The starting design was a helical minibinder of 64 residues, which lay against a PAS domain-containing protein from Kiloniella laminariae mainly through its first helix, with support from its third.

Target sequence: MYQLEREERLDLKDIPDIRLKRVHDYWQDLCGKRKMPARSEIDPLSIWPALGRVNLIDVEAAGSSSNNQKRQYRHRLFGSLMGVIEGKDFTGKTLQDLPYPQYRELLNRHYDEIVEQRLPSYYIIKGVLDNKRYSYDRLALPLSDDGENVTGIMIASFPHLLD

Starting binder sequence: MSLEEMVKEALEMLKQYLRWLGDVSEEIRELVERYIERAKKAKNPAEVERVAADFRREIAPLRQ

Predicted complex (target, then binder):
């Protein structure tokens, strides 16, 4: 059972984890004068220290369903070291395929925020999964193939190091 | 960080690199696989760090 206990948003200038700050700085450098880089511009060697803890998300139109979903999120690449669902590979699967209703709801809210604002976000997230406490930092970075719409999201996440 | 944890992270980075690229030449696939085997055999932290450094240097000319 997944229980969300706390989500705390930080300003991007205050990223506490140096590994995630470097990923954010790299993304910012790729932007230049643009709002967002394309997914194809991301060089995995340039984010090497985070590479096992990265998800790539495709933003897709909602299916033929009219369940009031604005869009669908599909894992183009799922990092095997991601904290909540360690050891499972959801590459090719959508958010709706993930276990735990509260986890699906959290991610859907946060990804909608990225798509609508077209700005990165950083959260410290704390909760309980199957009676074990966990805490992780999550950096979310919008990507755009057309320069205007968010067509992808790069997620990088590490266990939270300090209080 | 323990040597075992360092090796695990290096292996996951190499595997994720290959998955990031998708379809790759046999040359690139074989190179990544050789470095996966080298990481498994690392006996100390310095050897793990050299795996990452040597891999990045050796893959660079193959990336076009």
């Amino acid at each position: 059972m997944y229980q969300l206990e706390r989500e705390e948003r930080l300003d991007l200038k205050d990223i506490p984890d140096i590994r995630l700050k470097r990923v954010h700085d790299y993304w910012q450098d790729l932007c230049g004068k643009r709002k967002m880089p394309a997914r194809s511009e991301i060089d995995p060697l340039s984010i090497w220290p985070a590479l096992g803890r990265v998800n790539l998300i495709d933003v897709e139109a909602a299916g033929s369903s009219s369940n009031n979903q604005k869009r669908q999120y599909r894992h183009r690449l799922f990092g095997s070291l991601m904290g909540v669902i360690e050891g499972k590979d959801f590459t090719g699967k959508t958010l709706q395929d993930l276990p735990y209703p509260q986890y699906r709801e959290l991610l859907n809210r946060h990804y909608d925020e990225i798509v609508e604002q077209r700005l990165p976000s950083y959260y410290i997230i704390k909760g309980v999964l199957d009676n074990k406490r966990y805490s992780y930092d999550r950096l979310a970075l919008p990507l755009s193939d057309d320069g205007e719409n968010v067509t992808g999201i790069m997620i990088a996440s590490f266990p939270h190091l300090l209080d | 960080m323990s040597l075992e944890e360092m090796v695990k992270e290096a292996l996951e980075m190499l595997k994720q690199y290959l998955r990031w690229l998708g379809d790759v030449s046999e040359e690139i696939r074989e190179l990544v696989e050789r470095y996966i085997e080298r990481a498994k055999k690392a006996k100390n932290p310095a050897e793990v760090e050299r795996v990452a450094a040597d891999f990045r240097r050796e893959i660079a000319p193959l990336r076009q």

The binder's Tyr17 and Trp20 rested on a hydrophobic patch running from the target's Pro44 and Leu51 toward Leu77. The binder's Met13, Leu14, Ala52, Phe55 and Arg56 gathered around the target's Trp48, and salt bridges lay along the edges. All structures and outcomes described here were computed, and none was confirmed by experiment.

Each candidate was compared with the parent sequence, meaning the best design up to that point. Throughout, the replaced residues belong to the binder and the residues they touched belong to the target.

The first candidate combined Leu14 to Arg in the first helix with Phe55 to Tyr in the third. Both original side chains packed against the target's Trp48. Relative to the parent sequence, the pair made the predicted interaction much weaker. No reliable binding arrangement emerged. A charge and a hydroxyl probably suited the greasy surroundings of the tryptophan poorly, though their effects could not be separated.

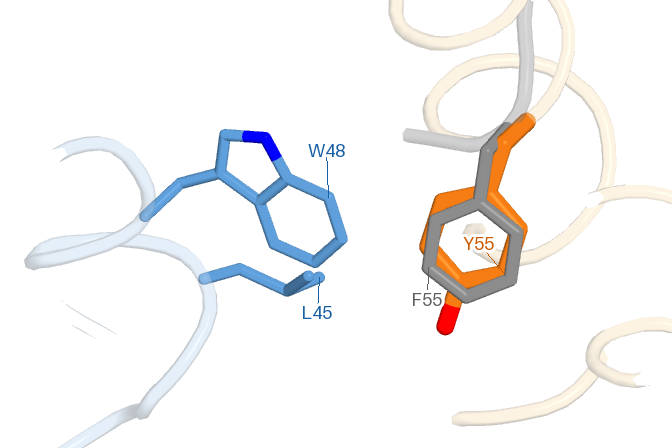
Phe55 to Tyr, laid onto the earlier design's pose near the target's Leu45 and Trp48, with the old side chain gray, the new one orange and target residues blue. These views use one predicted model apiece and draw its polar contacts as dashes; the description keeps to bonds found in a majority of the models.

Next came Trp20 to Phe with Ala52 to Arg. Trp20 spanned the target's Ile42, Pro44, Ile47, Leu51, Val54, Leu56 and Leu77, while Ala52 touched Trp48. In the prediction, these replacements seemed to hurt binding. Phe20 reached Met154 but lost Leu51 and Val54, and Arg52 only grazed Trp48. The binder's Leu14 and Tyr17 also lost Trp48, which may have outweighed new backbone hydrogen bonds from its Gln16.

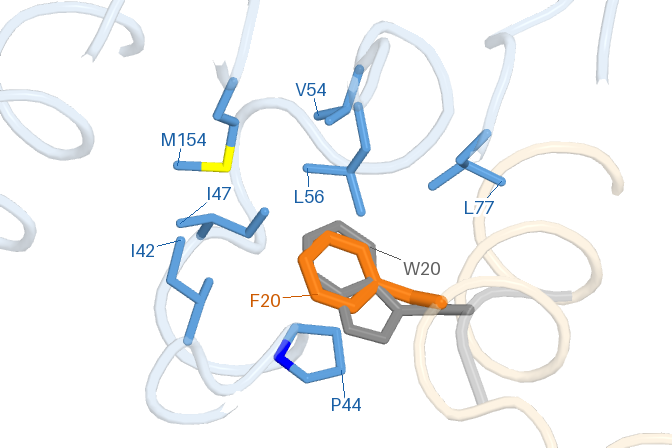
Trp20 to Phe among the target's Ile42, Pro44, Ile47, Val54, Leu56, Leu77 and Met154.

Tyr17 to Arg replaced a ring in the first helix that lay against the target's Pro44, Leu45, Trp48 and Leu51. The modelled verdict was a far worse binder, with no dependable placement on the target. Because this replacement stood alone, it pointed directly to position 17, where a flexible, charged chain presumably could not substitute for a broad ring on nonpolar surface.

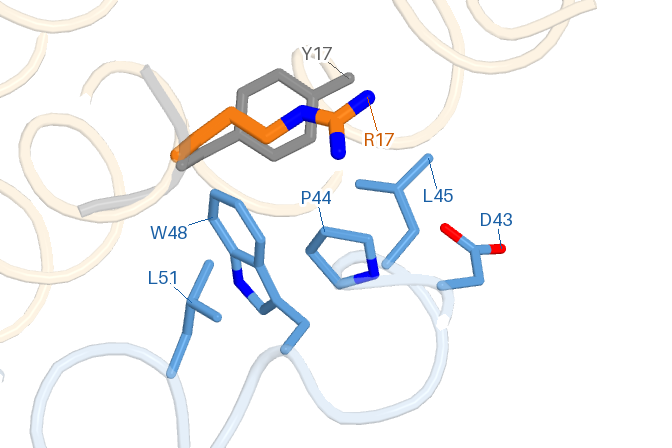
Tyr17 to Arg beside the target's Asp43, Pro44, Leu45, Trp48 and Leu51.

Another candidate carried Lys8 to Thr, Glu9 to Arg, Gln16 to Arg and Tyr17 to Leu. Lys8 and Glu9 formed salt bridges with the target's Glu86 and Arg53, respectively. Gln16 touched Leu51 and Gly52 and hydrogen-bonded to the Val54 backbone, and Tyr17 covered its hydrophobic patch. Against the parent sequence, this set was predicted to leave a much poorer binder. Its position on the target was unresolved. Losing the ring and putting a positive charge opposite Arg53 were both plausible causes.

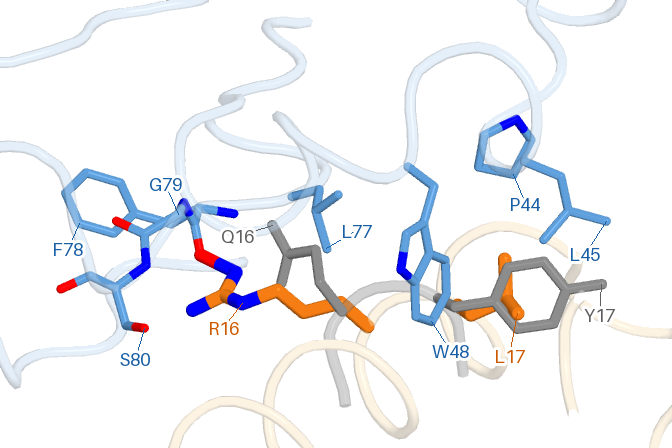
Gln16 to Arg and Tyr17 to Leu near the target's Pro44, Leu45, Trp48 and Leu77 through Ser80.

Glu12 to Lys, Gln16 to Arg, Ala52 to Gly and Arg56 to Tyr were then tried together. Glu12 hydrogen-bonded to the target's Ser80 and touched Leu81, Gln16 sat by Leu51 and Val54, and Ala52 and Arg56 flanked Trp48. The computed interaction became far weaker, and no trustworthy complex formed. Arginine may have been too bulky or too charged for position 16, and glycine may have loosened the third helix.

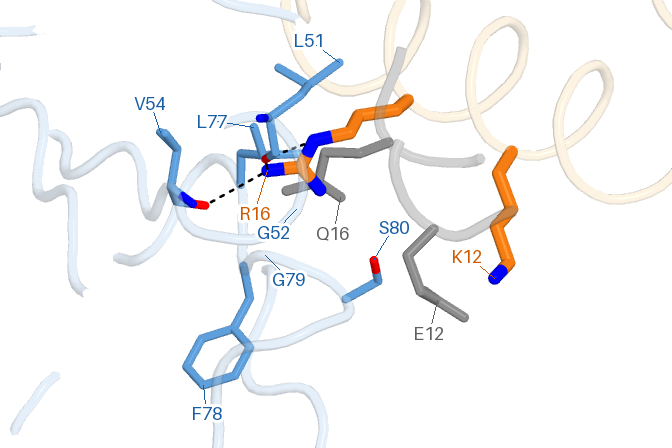
Gln16 to Arg and Glu12 to Lys near the target's Leu51, Gly52, Val54 and Leu77 through Ser80.

Leu14 to Ser changed only the leucine that packed on the target's Trp48. The prediction suggested that this harmed binding. Serine hardly reached the tryptophan, and the binder's Lys8 and Glu9 lost their salt bridges, although its Gln16 gained contact with the target's Gly79. The leucine probably both covered Trp48 and helped seat the helix.

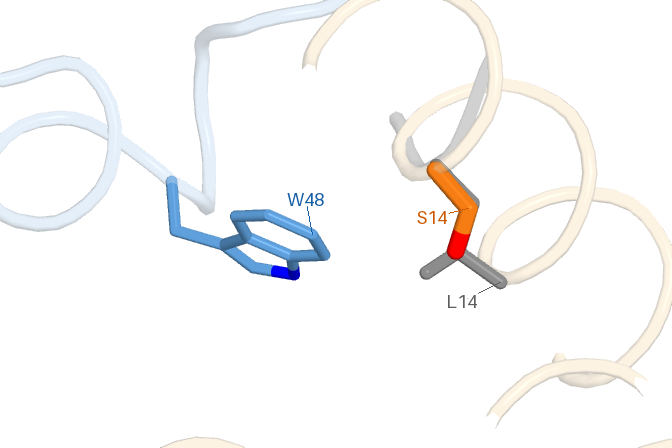
Leu14 to Ser beside the target's Trp48.

Arg19 to Lys altered a residue in the first helix that packed on the target's Leu77, paired with Asp89, and hydrogen-bonded to Thr91 and the Phe78 backbone. The prediction marked it as probably a better binder. Lysine kept all those contacts, and the binder's Gln16 added a hydrogen bond to the target's Leu51 backbone. The slimmer cation may have let the helix settle more comfortably. Lys19 entered the parent sequence.

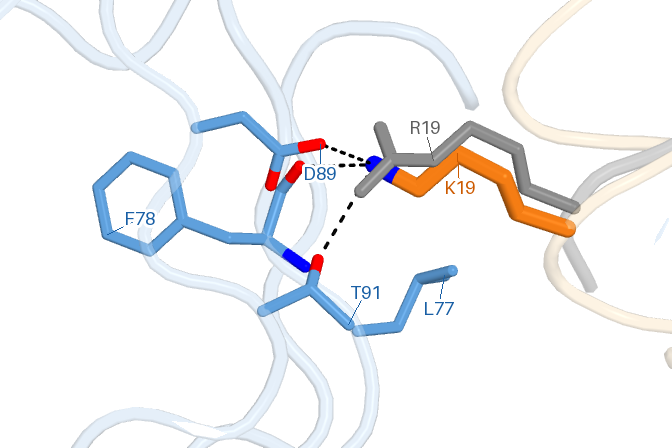
Arg19 to Lys with the target's Leu77, Phe78, Asp89 and Thr91.

Lys15 to Glu reversed a charge in the first helix that had no steady partner on the target. This replacement was predicted to leave a poorer binder than the parent sequence. Glu15 had no steady partner either. The binder's Gln16 gained contacts with the target's Gly52, Gly79 and Ser80, while its Lys8 lost Leu81 and Glu86. The effect was presumably indirect, since local contacts did not explain it.

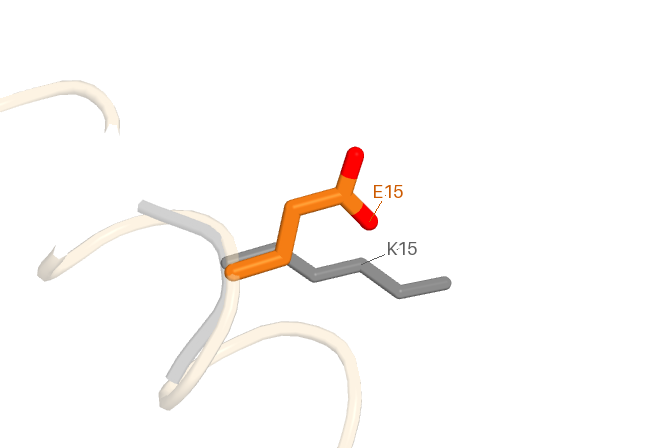
Lys15 to Glu, with no target residue close enough to be drawn.

Gln16 to Met replaced an amide that now hydrogen-bonded to the backbone of the target's Leu51 and Val54 and packed on Leu51 and Leu77. The modelled interaction came out neither clearly stronger nor weaker. Methionine kept the packing without the hydrogen bonds. The binder's Trp20 gained Val54, while its Lys19 lost the bond to Phe78. Nonpolar contact apparently offset the polar losses, and the parent sequence kept Gln16.

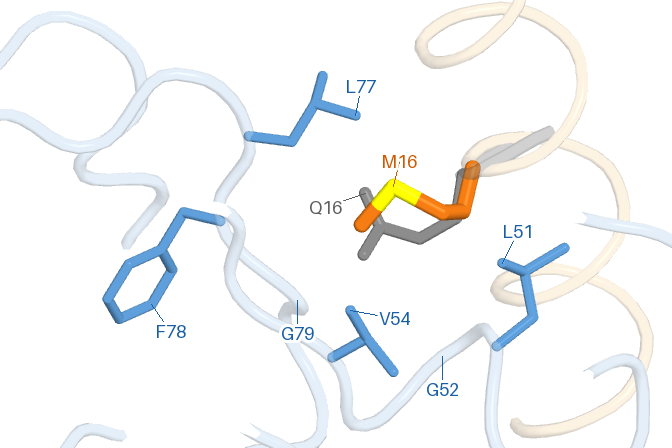
Gln16 to Met among the target's Leu51, Gly52, Val54, Leu77, Phe78 and Gly79.

Gln16 to Met then returned alongside Glu4 to Pro, Glu12 to Gly and Val24 to Pro. Gln16 and Glu12 held their contacts around the target's Leu51 and Ser80, whereas Glu4, early in the first helix, and Val24, in a loop, had no steady ones. As computed, the combination seemed to help binding. Met16 packed on Leu51, Leu77 and also Phe78, Gly12 lightly brushed Gly52, Ser80 and Leu81, and the prolines made no lasting contact. Methionine alone had been neutral, so its companions evidently mattered, perhaps through a closer approach at glycine or a backbone stiffened by proline. All four were carried forward.

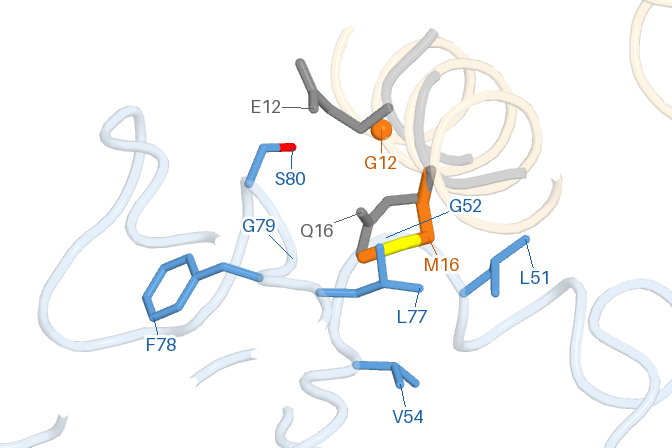
Gln16 to Met and Glu12 to Gly near the target's Leu51, Gly52, Val54 and Leu77 through Ser80.

Arg63 to Lys concerned the binder's tail, where arginine formed a salt bridge with the target's Asp43 and leaned on Leu45. By prediction, this was probably a neutral change. Lysine preserved both interactions, suggesting that either long, positive side chain would serve. The parent sequence retained Arg63.

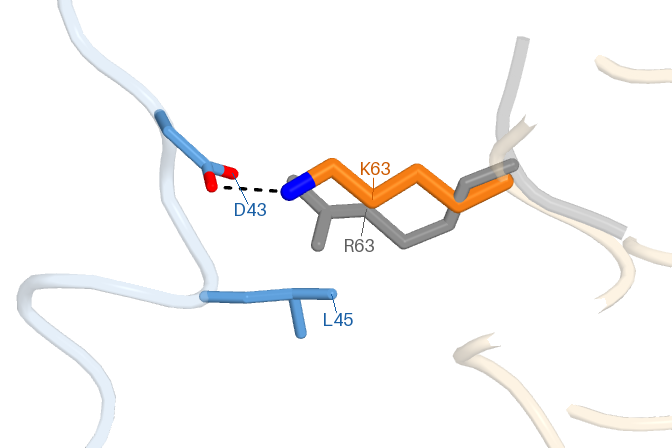
Arg63 to Lys beside the target's Asp43 and Leu45.

A further candidate joined Leu14 to Phe, Trp20 to Leu, Ala52 to Val and Phe55 to Val. Trp20 filled its broad hydrophobic site, Leu14 and Phe55 packed on the target's Trp48, and Ala52 now only skimmed it. Against the parent sequence, the expected result was a much poorer binder. The contacts with Trp48 persisted, but Leu20 fell short of Ile42 and Ile47. An underfilled site was a likely contributor, though the other replacements could have shared the cost.

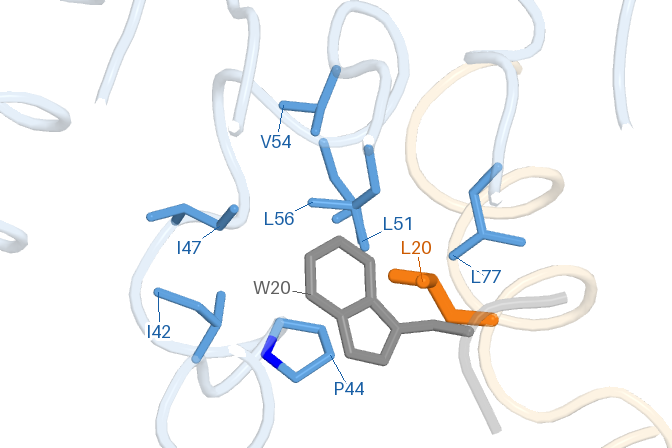
Trp20 to Leu among the target's Ile42, Pro44, Ile47, Leu51, Val54, Leu56 and Leu77.

Trp20 to Leu was also paired with Lys8 to Asn. The tryptophan stretched from the target's Ile42 to Leu77, and the lysine touched Leu81 and paired with Glu86. The predicted interaction was far weaker than that of the parent sequence. Leu20 kept only Pro44 and Leu77, Asn8 lost the salt bridge, and the binder's Met16 and Lys19 both let go of the target's Phe78. Leucine again appeared too small, although its effect was not isolated.

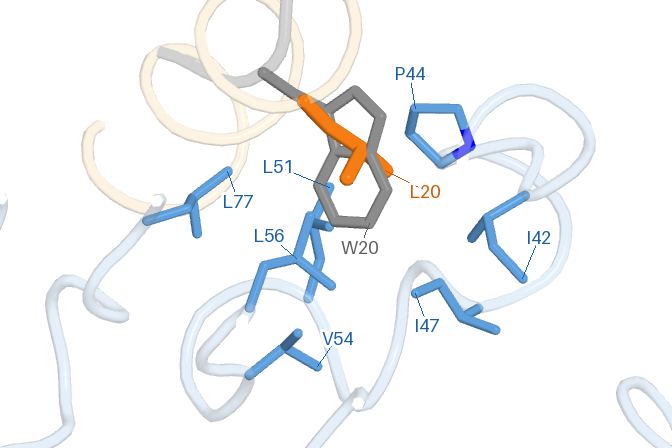
Trp20 to Leu with the target's Ile42, Pro44, Ile47, Leu51, Val54, Leu56 and Leu77.

Glu9 to Asp and Met13 to Asn changed neighboring turns of the first helix. Glu9 paired with the target's Arg53, and Met13 rested on Trp48 and Pro49. In the model, the pair seemed to strengthen binding. Asp9 kept the salt bridge, while Asn13 packed on Trp48 and Leu51 and hydrogen-bonded to the backbone of Trp48 and Gly52. A short amide meeting exposed backbone offered a plausible explanation, but neither replacement was tested alone. Both joined the parent sequence.

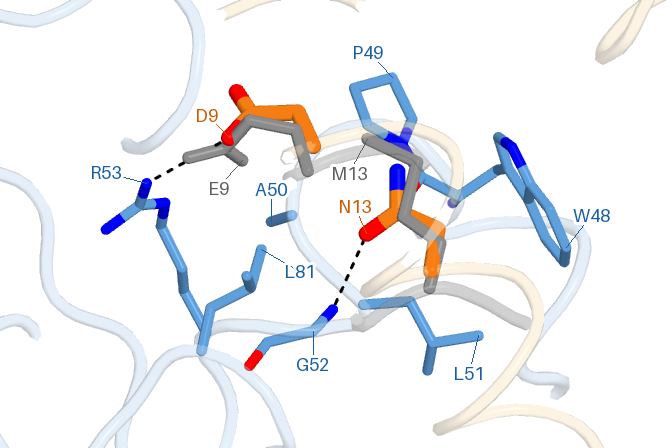
Met13 to Asn and Glu9 to Asp near the target's Trp48 through Arg53 and Leu81.

Leu14 to Asn, Lys15 to Leu, Trp20 to Tyr and Arg63 to Lys came next. Leu14 touched the target's Trp48, Lys15 grazed Ser80, Trp20 occupied its hydrophobic site, and Arg63 met Asp43 and Leu45. The computed assessment was a much worse binder, with no credible docked position. Lys63 had been neutral earlier, so suspicion fell mainly on the polar groups introduced at positions 14 and 20.

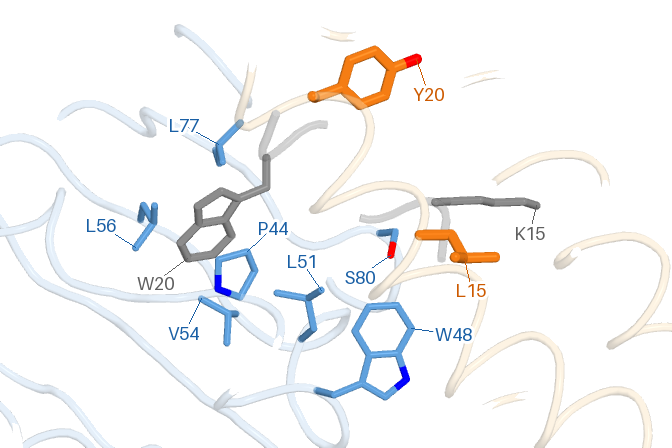
Trp20 to Tyr and Lys15 to Leu, laid onto the earlier design's pose near the target's Pro44, Trp48, Leu51, Val54, Leu56, Leu77 and Ser80.

Another set comprised Asp9 to Lys, Leu14 to Tyr, Phe55 to Ser and Arg63 to Phe. Asp9 and Arg63 formed salt bridges with the target's Arg53 and Asp43, and Leu14 and Phe55 packed on Trp48. These replacements were predicted to leave a far poorer binder than the parent sequence. Lys9 touched Pro49 instead and Tyr14 stayed on Trp48, but Ser55 and Phe63 had no steady contacts. Losing charge pairing and aromatic packing together probably accounted for the decline.

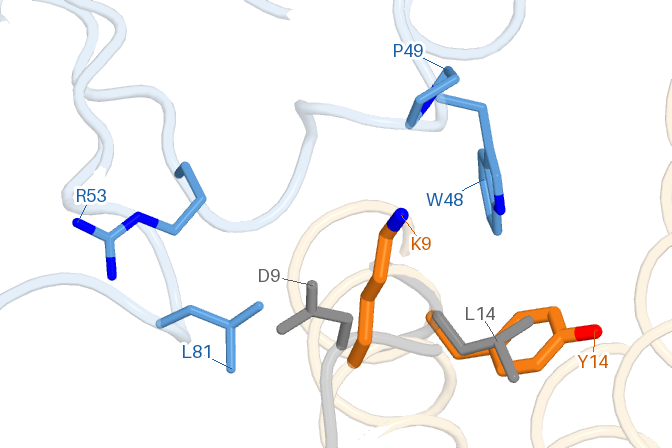
Asp9 to Lys and Leu14 to Tyr near the target's Trp48, Pro49, Arg53 and Leu81.

The best design overall carried Glu4 to Pro, Glu9 to Asp, Glu12 to Gly, Met13 to Asn, Gln16 to Met, Arg19 to Lys and Val24 to Pro. It was predicted to bind far better than the starting design, with a confidently modelled interface.

Final binder sequence: MSLPEMVKDALGNLKMYLKWLGDPSEEIRELVERYIERAKKAKNPAEVERVAADFRREIAPLRQ

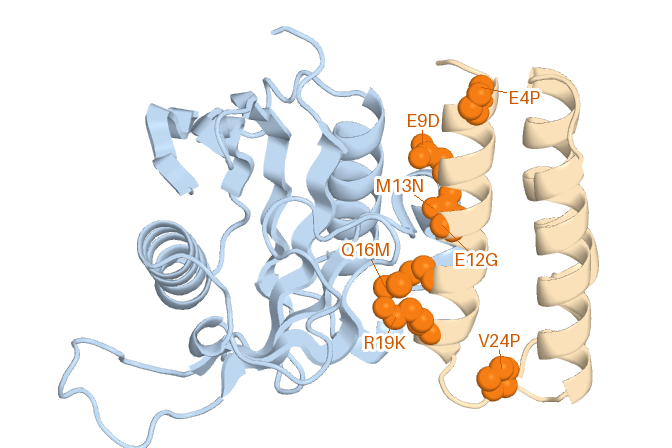
The whole final complex, with the target pale blue, the binder pale orange and side chains that differ from the start shown as orange spheres.

For this target, the predictions favored a large hydrophobic center. Binder position 20 did best with tryptophan spanning the target's Ile42, Pro44, Ile47, Leu51, Leu56 and Leu77, and position 17 with tyrosine over Pro44, Leu45, Trp48 and Leu51. The binder's Leu14 and Phe55 covered the target's Trp48, and its Ile59 covered Leu45. Nearby, the favored combination had asparagine at 13 bonding to target backbone, methionine at 16 on nonpolar surface, and glycine at 12, whose backbone hydrogen-bonded to the target's Ser80. These last choices were supported only in groups.

At the edges, the predictions favored an acid at binder position 9 facing the target's Arg53, lysine at 19 facing Asp89, and arginine or lysine at 63 facing Asp43. They argued against arginine at 17, serine at 14 and glutamate at 15, each tested alone. On the weaker evidence of combined replacements, they also disfavored shrinking the binder's Trp20, placing arginine at 16, replacing Lys8 or Phe55, and putting a positive charge opposite the target's Arg53.